A binder at this site faces a mixed surface, where greasy side chains on helices and loops lie among polar and charged ones. It has to shield the first kind from water while leaving the second with either water or a partner. The target is a type VI secretion system ImpA family N-terminal domain-containing protein from Serratia sp. 506_PEND, and the binder is a 67-residue minibinder. All structures and binding effects here are predicted, not measured, and could be wrong.

Target sequence: MTFRHPWSPRLLAVLPDDLTESAVSADDPLWEKTETELVKLGSLAHSEVSLDAVALDCLTLLETRTKDMRVLVQLVRCLQHPATAESWSAALVLMDDWLSAWWTLAWPSSPAQKQRLMV

Starting binder: MSSNFSNKEVLERLKAFLEALKKGDVKAIYKAFRDYFLSELEEILKSETNEEIKEALKEIIEVLKSS

This is the structural model for those sequences.
Amino acid sequence: MTFRHPWSPRLLAVLPDDLTESAVSADDPLWEKTETELVKLGSLAHSEVSLDAVALDCLTLLETRTKDMRVLVQLVRCLQHPATAESWSAALVLMDDWLSAWWTLAWPSSPAQKQRLMV
Amino acid sequence: MSSNFSNKEVLERLKAFLEALKKGDVKAIYKAFRDYFLSELEEILKSETNEEIKEALKEIIEVLKSS
Repeated sequence: MTFRHPWSPRLLAVLPDDLTESAVSADDPLWEKTETELVKLGSLAHSEVSLDAVALDCLTLLETRTKDMRVLVQLVRCLQHPATAESWSAALVLMDDWLSAWWTLAWPSSPAQKQRLMV
Repeated sequence: MSSNFSNKEVLERLKAFLEALKKGDVKAIYKAFRDYFLSELEEILKSETNEEIKEALKEIIEVLKSS
């Protein structure tokens, strides 16, 4: 099987069941780092935001710490930010690979809650 | 993180997604994210210059609107 994106193997990495089914810890330092960086988008420091760095941090979170769908949504938004067919198609294949593997187990458990994450 | 994918690679990805939508063989998540996809795709279409990619985007948008 040839992966459609070089990050797909990292997204498909297996975690222990308790990490797979739980939200990312609110105190997780990597998750806090992503939130801190994204707050800059609404501030005078917005030109200093590296969305590539945030995307890499989200990838690390999804590979090693959690299958919290909020982290996937942030990854997709960061990748799609250029608003091009290239960036959208890349984000789509990563999302498709992740959801195929983790939709049922990923936090939050409710399909309705999962759906509300993409407004 | 801008991957430098060629227009051919982009087109192949768009066509694969379009085929999955047409077959009705898509995850329920794609139906739930329909409005998100439509918003993003319509913005992308405004700036896309490759005619084959534009046509693929239009077909995806039409299928999403009809589903």

Each variant makes swaps in the binder and is compared with the parent sequence, the best design up to that point.

## Variant 1

What happens with E48Y, in the loop after helix 2?

Prediction: The variant is far less likely to bind, by the model. The glutamate only grazes target A85, and with tyrosine the binder cannot be placed reliably. So faint a contact does not explain the loss.

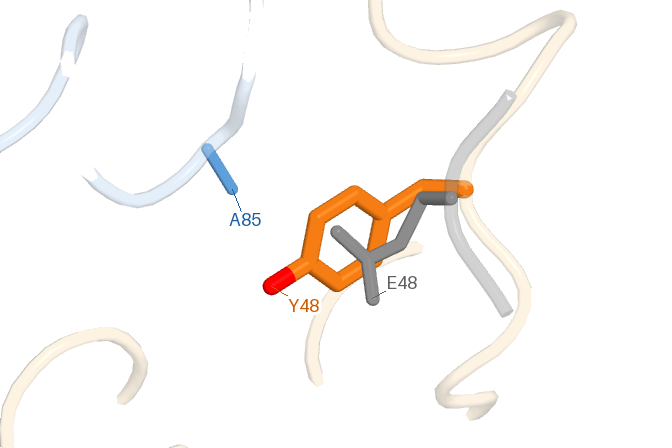
E48Y near target A85, with the old side chain gray, the new one orange and the target blue. Here and below, any dashes link polar atoms that lie close in one sampled model; some don't hold up in repeat predictions, and the text doesn't count them.

## Variant 2

How do R13E in helix 1 and E40S in helix 2 fare together?

Prediction: The ranking is about the same. Position 13 gives up a hydrogen bond to the backbone of target R4 and contact with target S89, keeping target V93. Position 40 moves its hydrogen bond from target Q80 to W88. Neither original bond seems essential, though the swaps could offset each other.

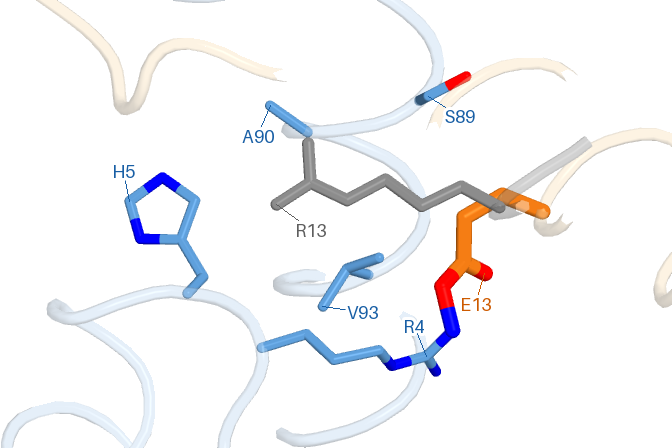
R13E with target R4, S89 and V93.

## Variant 3

What does F33T do in helix 2?

Prediction: It ranks higher and becomes the parent sequence. Phenylalanine lies against target M69, M95, Q115 and M118, while threonine makes no lasting contact. Binder F17 now reaches target M95 and D96, so removing the ring may let neighbouring side chains settle better.

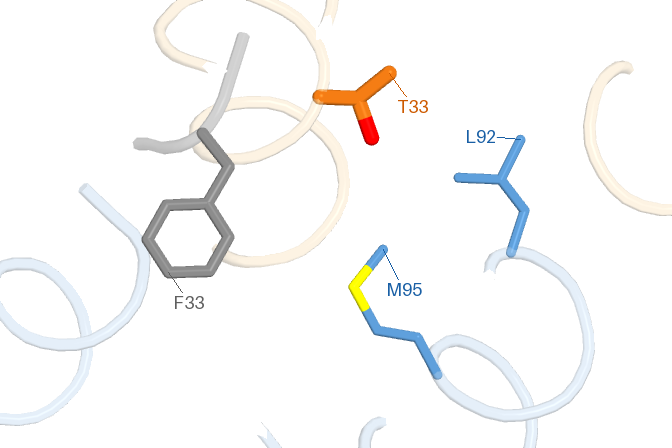
F33T with target L92 and M95, the old binder laid onto the new pose.

## Variant 4

What follows from N4H in the opening loop and A16G in helix 1?

Prediction: The effect is negative. Position 4 brushes target E86 either way, and position 16 goes from skimming target R4 to a backbone hydrogen bond with it. Glycine's flexibility may cost the helix more than that bond returns, but the swaps are not separated.

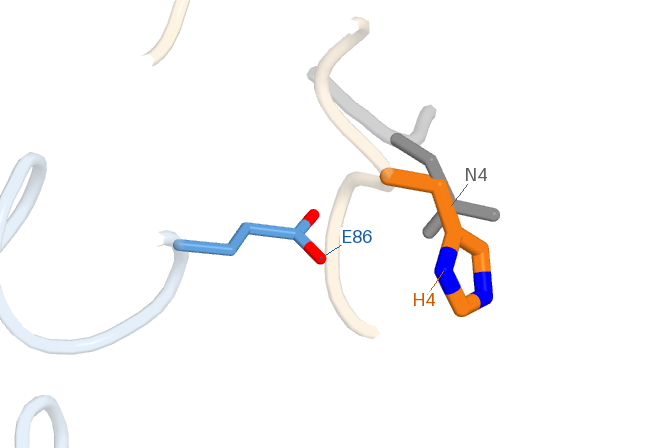
N4H beside target E86.

## Variant 5

How does helix 2 respond to F37P?

Prediction: The variant ranks far worse. Phenylalanine covers target W88, L92 and M95, whereas proline holds none of them and the binder shifts. Proline cannot donate a backbone hydrogen bond, so it probably distorts the helix.

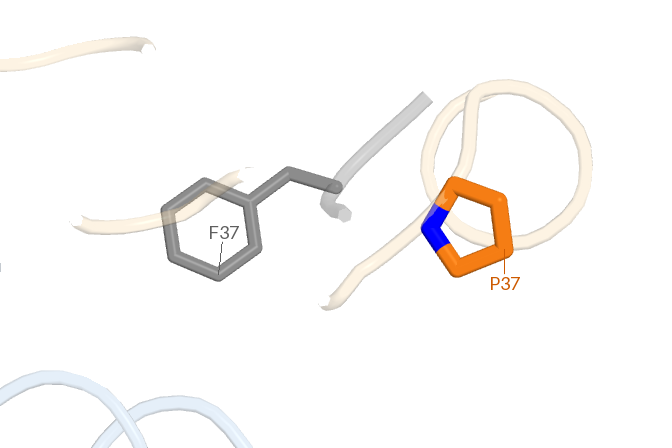
F37P, the old binder laid onto the new pose.

## Variant 6

What about F5Y, in the opening loop?

Prediction: The rank hardly moves. Both rings rest against target E86 and keep a backbone hydrogen bond to it. Tyrosine adds a hydrogen bond to target H5, which may merely replace one with water.

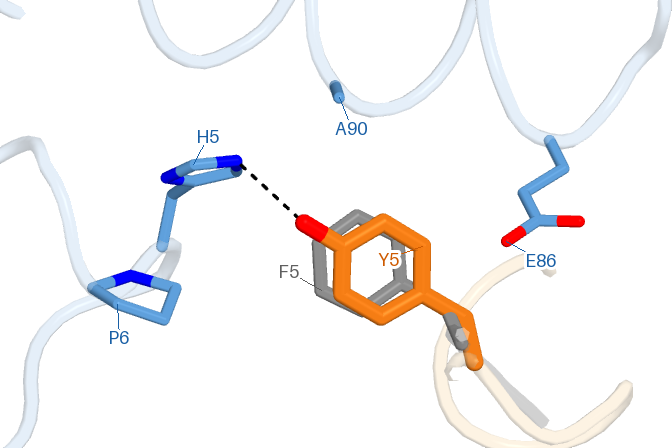
F5Y with target H5, P6, E86 and A90.

## Variant 7

What do V10A and L14F do together in helix 1?

Prediction: They are predicted to impair binding severely. In the parent sequence, V10 meets target A85 and E86, and L14 meets target S89. The variant has no dependable placement. A gap at 10, crowding at 14, or both could be responsible.

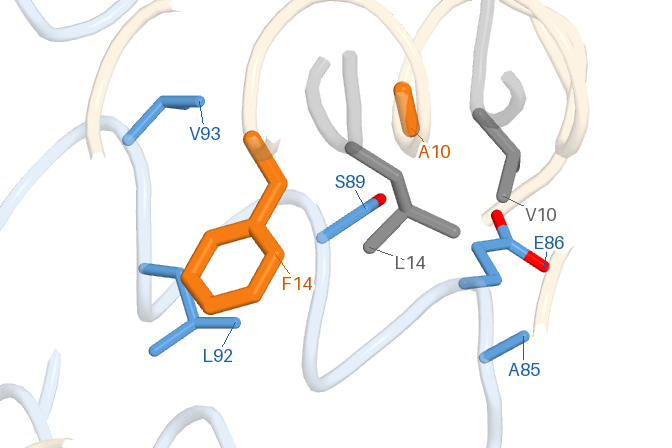
V10A and L14F laid onto the earlier pose, with target A85, E86 and S89.

## Variant 8

How does I44A fare in helix 2?

Prediction: It ranks lower. Isoleucine nestles among target A83, T84, A85 and W88, and alanine reaches only T84. A methyl group seems too small to fill this niche.

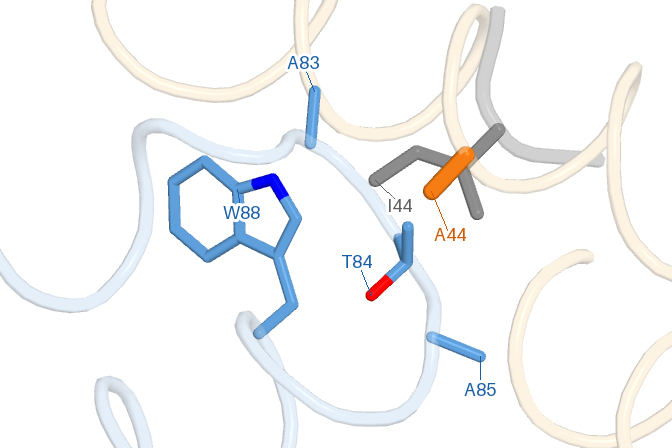
I44A with target A83, T84, A85 and W88.

## Variant 9

What comes of M1S at the binder's tip and R13I in helix 1?

Prediction: The variant is far more likely to bind, by the model, and becomes the parent sequence. Methionine has no persistent contact, and serine just reaches target W7. Isoleucine drops arginine's bond to the backbone of target R4, keeps target S89 and V93, and adds target F3. The binder repositions, bringing its N4 against target H5 and P6. A nonpolar side chain plausibly suits the F3 and V93 surface, though the credit belongs to the pair.

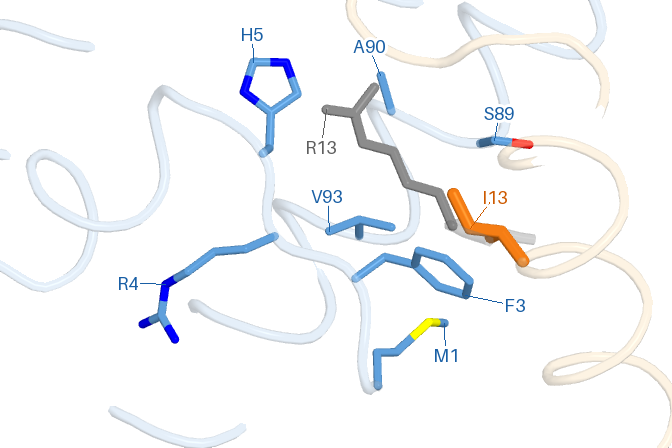
R13I with target F3, R4, S89 and V93.

## Variant 10

What is the effect of E40D in helix 2?

Prediction: It ranks worse. In this parent sequence, glutamate lies along target W88 and hydrogen-bonds to it, while aspartate only skirts W88 and target Q80. Serine made that bond in variant 2, so the trouble may be aspartate's geometry and charge more than length alone.

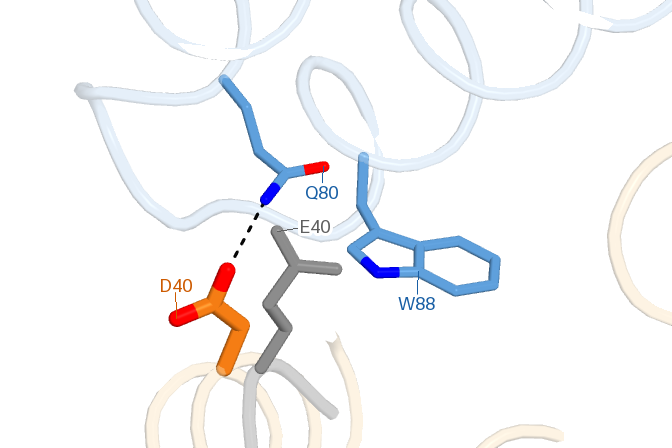
E40D with target Q80 and W88.

## Variant 11

How does I53A play out in helix 3?

Prediction: The effect is strongly negative. Only a marginal contact with target A85 disappears locally, yet binder K27 and Y30 also lose target L99, and binder I29 loses target Q115. The isoleucine may brace the binder's own fold.

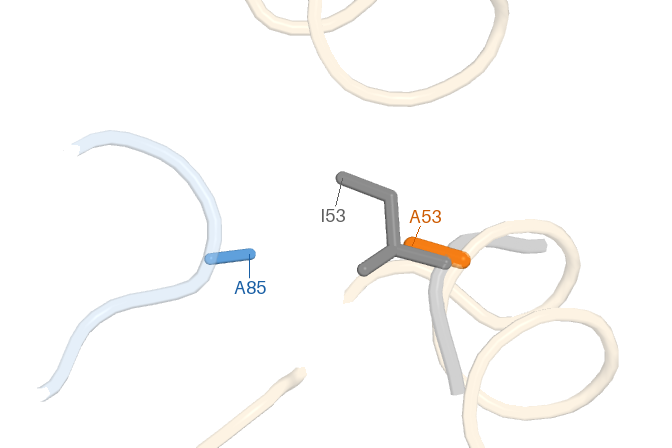
I53A near target A85.

## Variant 12

What does I44T do in helix 2?

Prediction: The variant ranks far lower. Threonine keeps isoleucine's neighbours and adds hydrogen bonds to target W88 and the backbone of target A83, while binder N4 loses target H5 and P6. Taken with I44A, this suggests the niche wants nonpolar bulk, for which hydrogen bonds are a poor substitute.

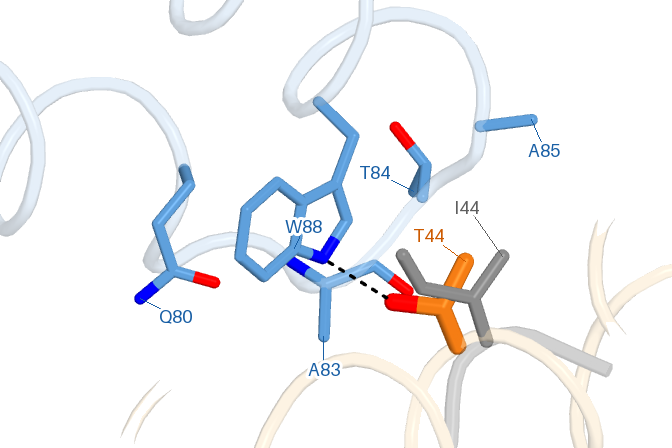
I44T with target A83, T84, A85 and W88.

## Variant 13

What happens with E12N in helix 1?

Prediction: The effect is roughly neutral. Glutamate leans on target F3, and asparagine keeps no regular contact. That contact appears dispensable.

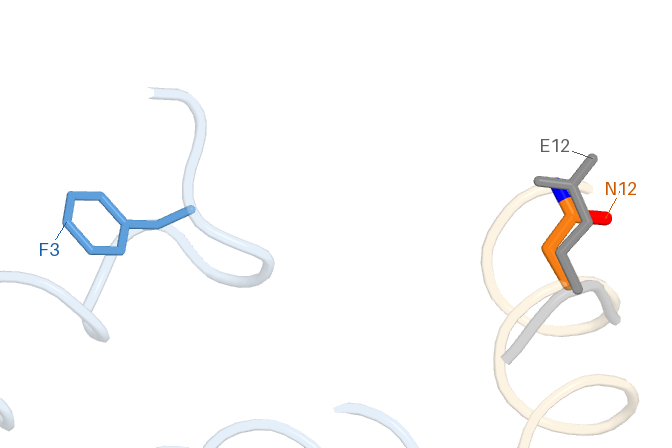
E12N near target F3.

## Variant 14

How do E12D in helix 1 and S47P in helix 2 fare?

Prediction: Together they are predicted to impair binding. Position 12 trades target F3 for a glancing contact with target R4, and position 47 loses its light touch on target A83. Since E12N gave up F3 at no apparent cost, proline at the helix end is a reasonable suspect, but aspartate may contribute.

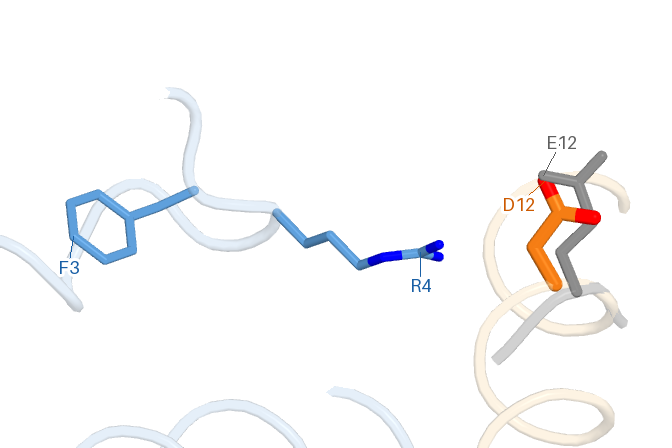
E12D with target F3 and R4.

## Variant 15

What follows from S2A in the opening loop and F37I in helix 2?

Prediction: The variant ranks better and becomes the parent sequence. Serine only brushes target E86, whereas alanine tucks against target W7 and L79 and makes a backbone hydrogen bond to target H5. Position 37 goes from covering target W88 and M95 to grazing W88. The loop's new anchor may drive the gain, though neither swap is tested alone. A ring at 37 seems unnecessary, which supports blaming the backbone in F37P.

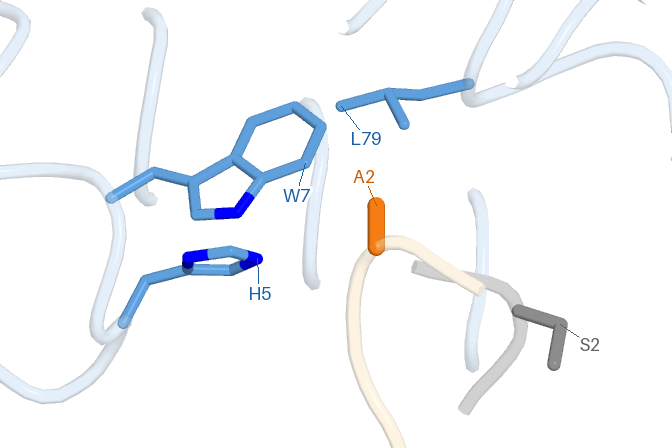
S2A with target H5, W7 and L79, the old binder laid onto the new pose.

## Variant 16

How does helix 1 respond to L14I and F17Y?

Prediction: The variant ranks far worse. Position 14 still meets target W88, and position 17 still meets target W88 and L92, but the binder moves and its F5 and I13 lose target R4. The added branching or a buried hydroxyl might disturb the fit; the contacts do not say which.

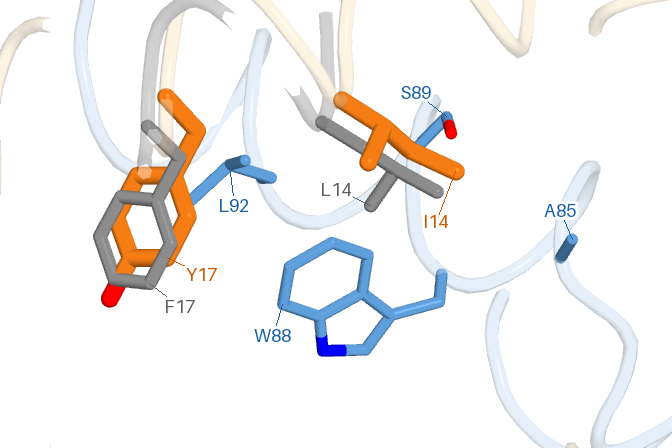
L14I and F17Y with target W88 and L92.

## Variant 17

What do I13L in helix 1 and I29A in helix 2 do?

Prediction: The variant is much less likely to bind, by the model, and has no trustworthy bound arrangement. In the parent sequence, I13 contacts target R4, S89 and V93, while I29 contacts target W103, Q115 and M118. Position 13 has accepted quite different side chains, so the lost bulk at 29 is the likelier, though unproven, cause.

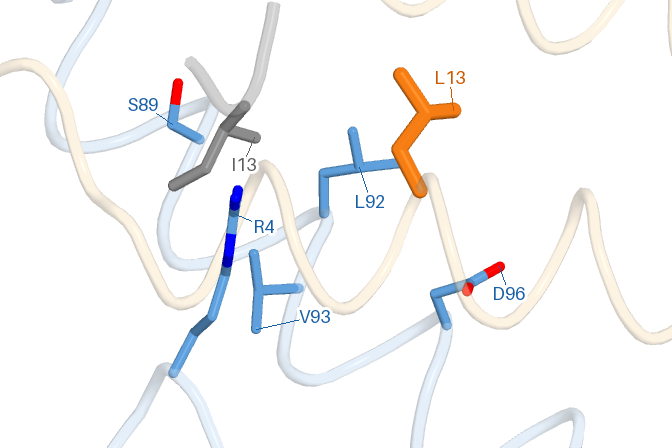
I13L laid onto the earlier pose, with target R4, S89 and V93.

## Variant 18

What about V26N, in the loop before helix 2, with A32G inside that helix?

Prediction: The pair ranks lower. Valine has no stable contact, and asparagine skims target D96. Position 32 exchanges target Q115 for a faint contact with target V119. Binder K27 loses its salt bridge to target D96 and hydrogen bond to target S100, which may explain the drop. Either swap could have loosened this region.

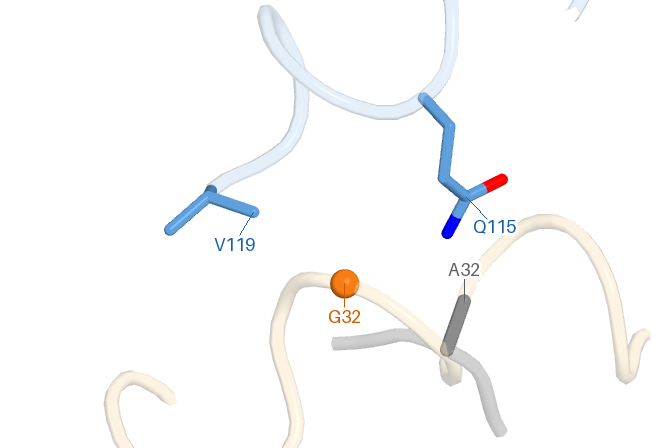
A32G with target Q115 and V119.

## Variant 19

How do F17W in helix 1 and E43Y in helix 2 fare?

Prediction: The effect is strongly negative. Tryptophan keeps target W88 and L92, and tyrosine meets target A83 more fully than glutamate does. However, binder L14 loses target W88, and binder E40 loses its hydrogen bond to it. The larger ring at 17 may crowd this area, though tyrosine could share the blame.

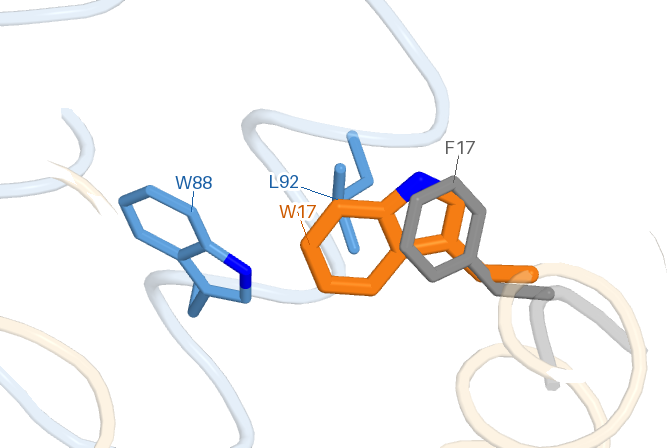
F17W with target W88 and L92.

## What this target wants

The best design is variant 15, which carries M1S, S2A, R13I, F33T and F37I. It ranks far better than the start, and its interface is predicted with confidence.

Final binder: SASNFSNKEVLEILKAFLEALKKGDVKAIYKATRDYILSELEEILKSETNEEIKEALKEIIEVLKSS

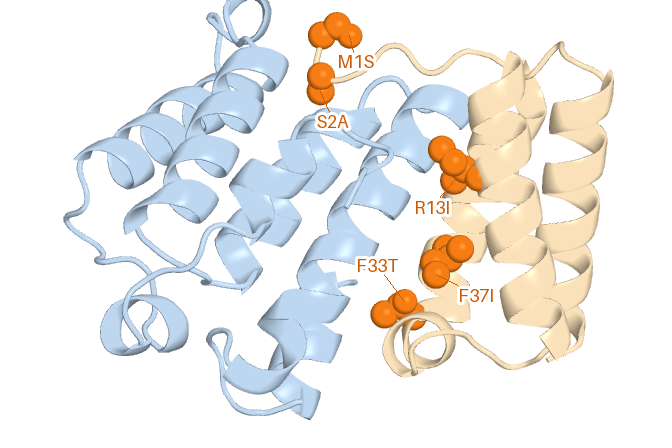
The final complex, with the target pale blue, the binder pale orange and the changed side chains as orange spheres.

The predictions favor a nonpolar cradle for target W88, formed by binder L14, F17, L41 and I44, with a hydrogen bond from binder E40. Position 44 has the most direct evidence for needing nonpolar bulk. Leucine at 14 and phenylalanine at 17 look best left alone, though they were changed only in paired swaps.

Toward one end, the favored design puts alanine at 2 against target W7 and L79, an aromatic ring at 5 and valine at 10 by target E86, and isoleucine at 13 over target V93. Toward the other, binder I29 meets target W103 and M118, while binder K27 and Y30 give polar partners to target D96. Threonine is preferred to phenylalanine at 33, isoleucine is accepted at 37, and I53 is worth keeping despite its minimal contact.

The predictions argue against aspartate at 40, tyrosine at 48, proline or glycine in the helices (mostly on evidence from paired swaps), and trading a snug nonpolar fit for extra hydrogen bonds.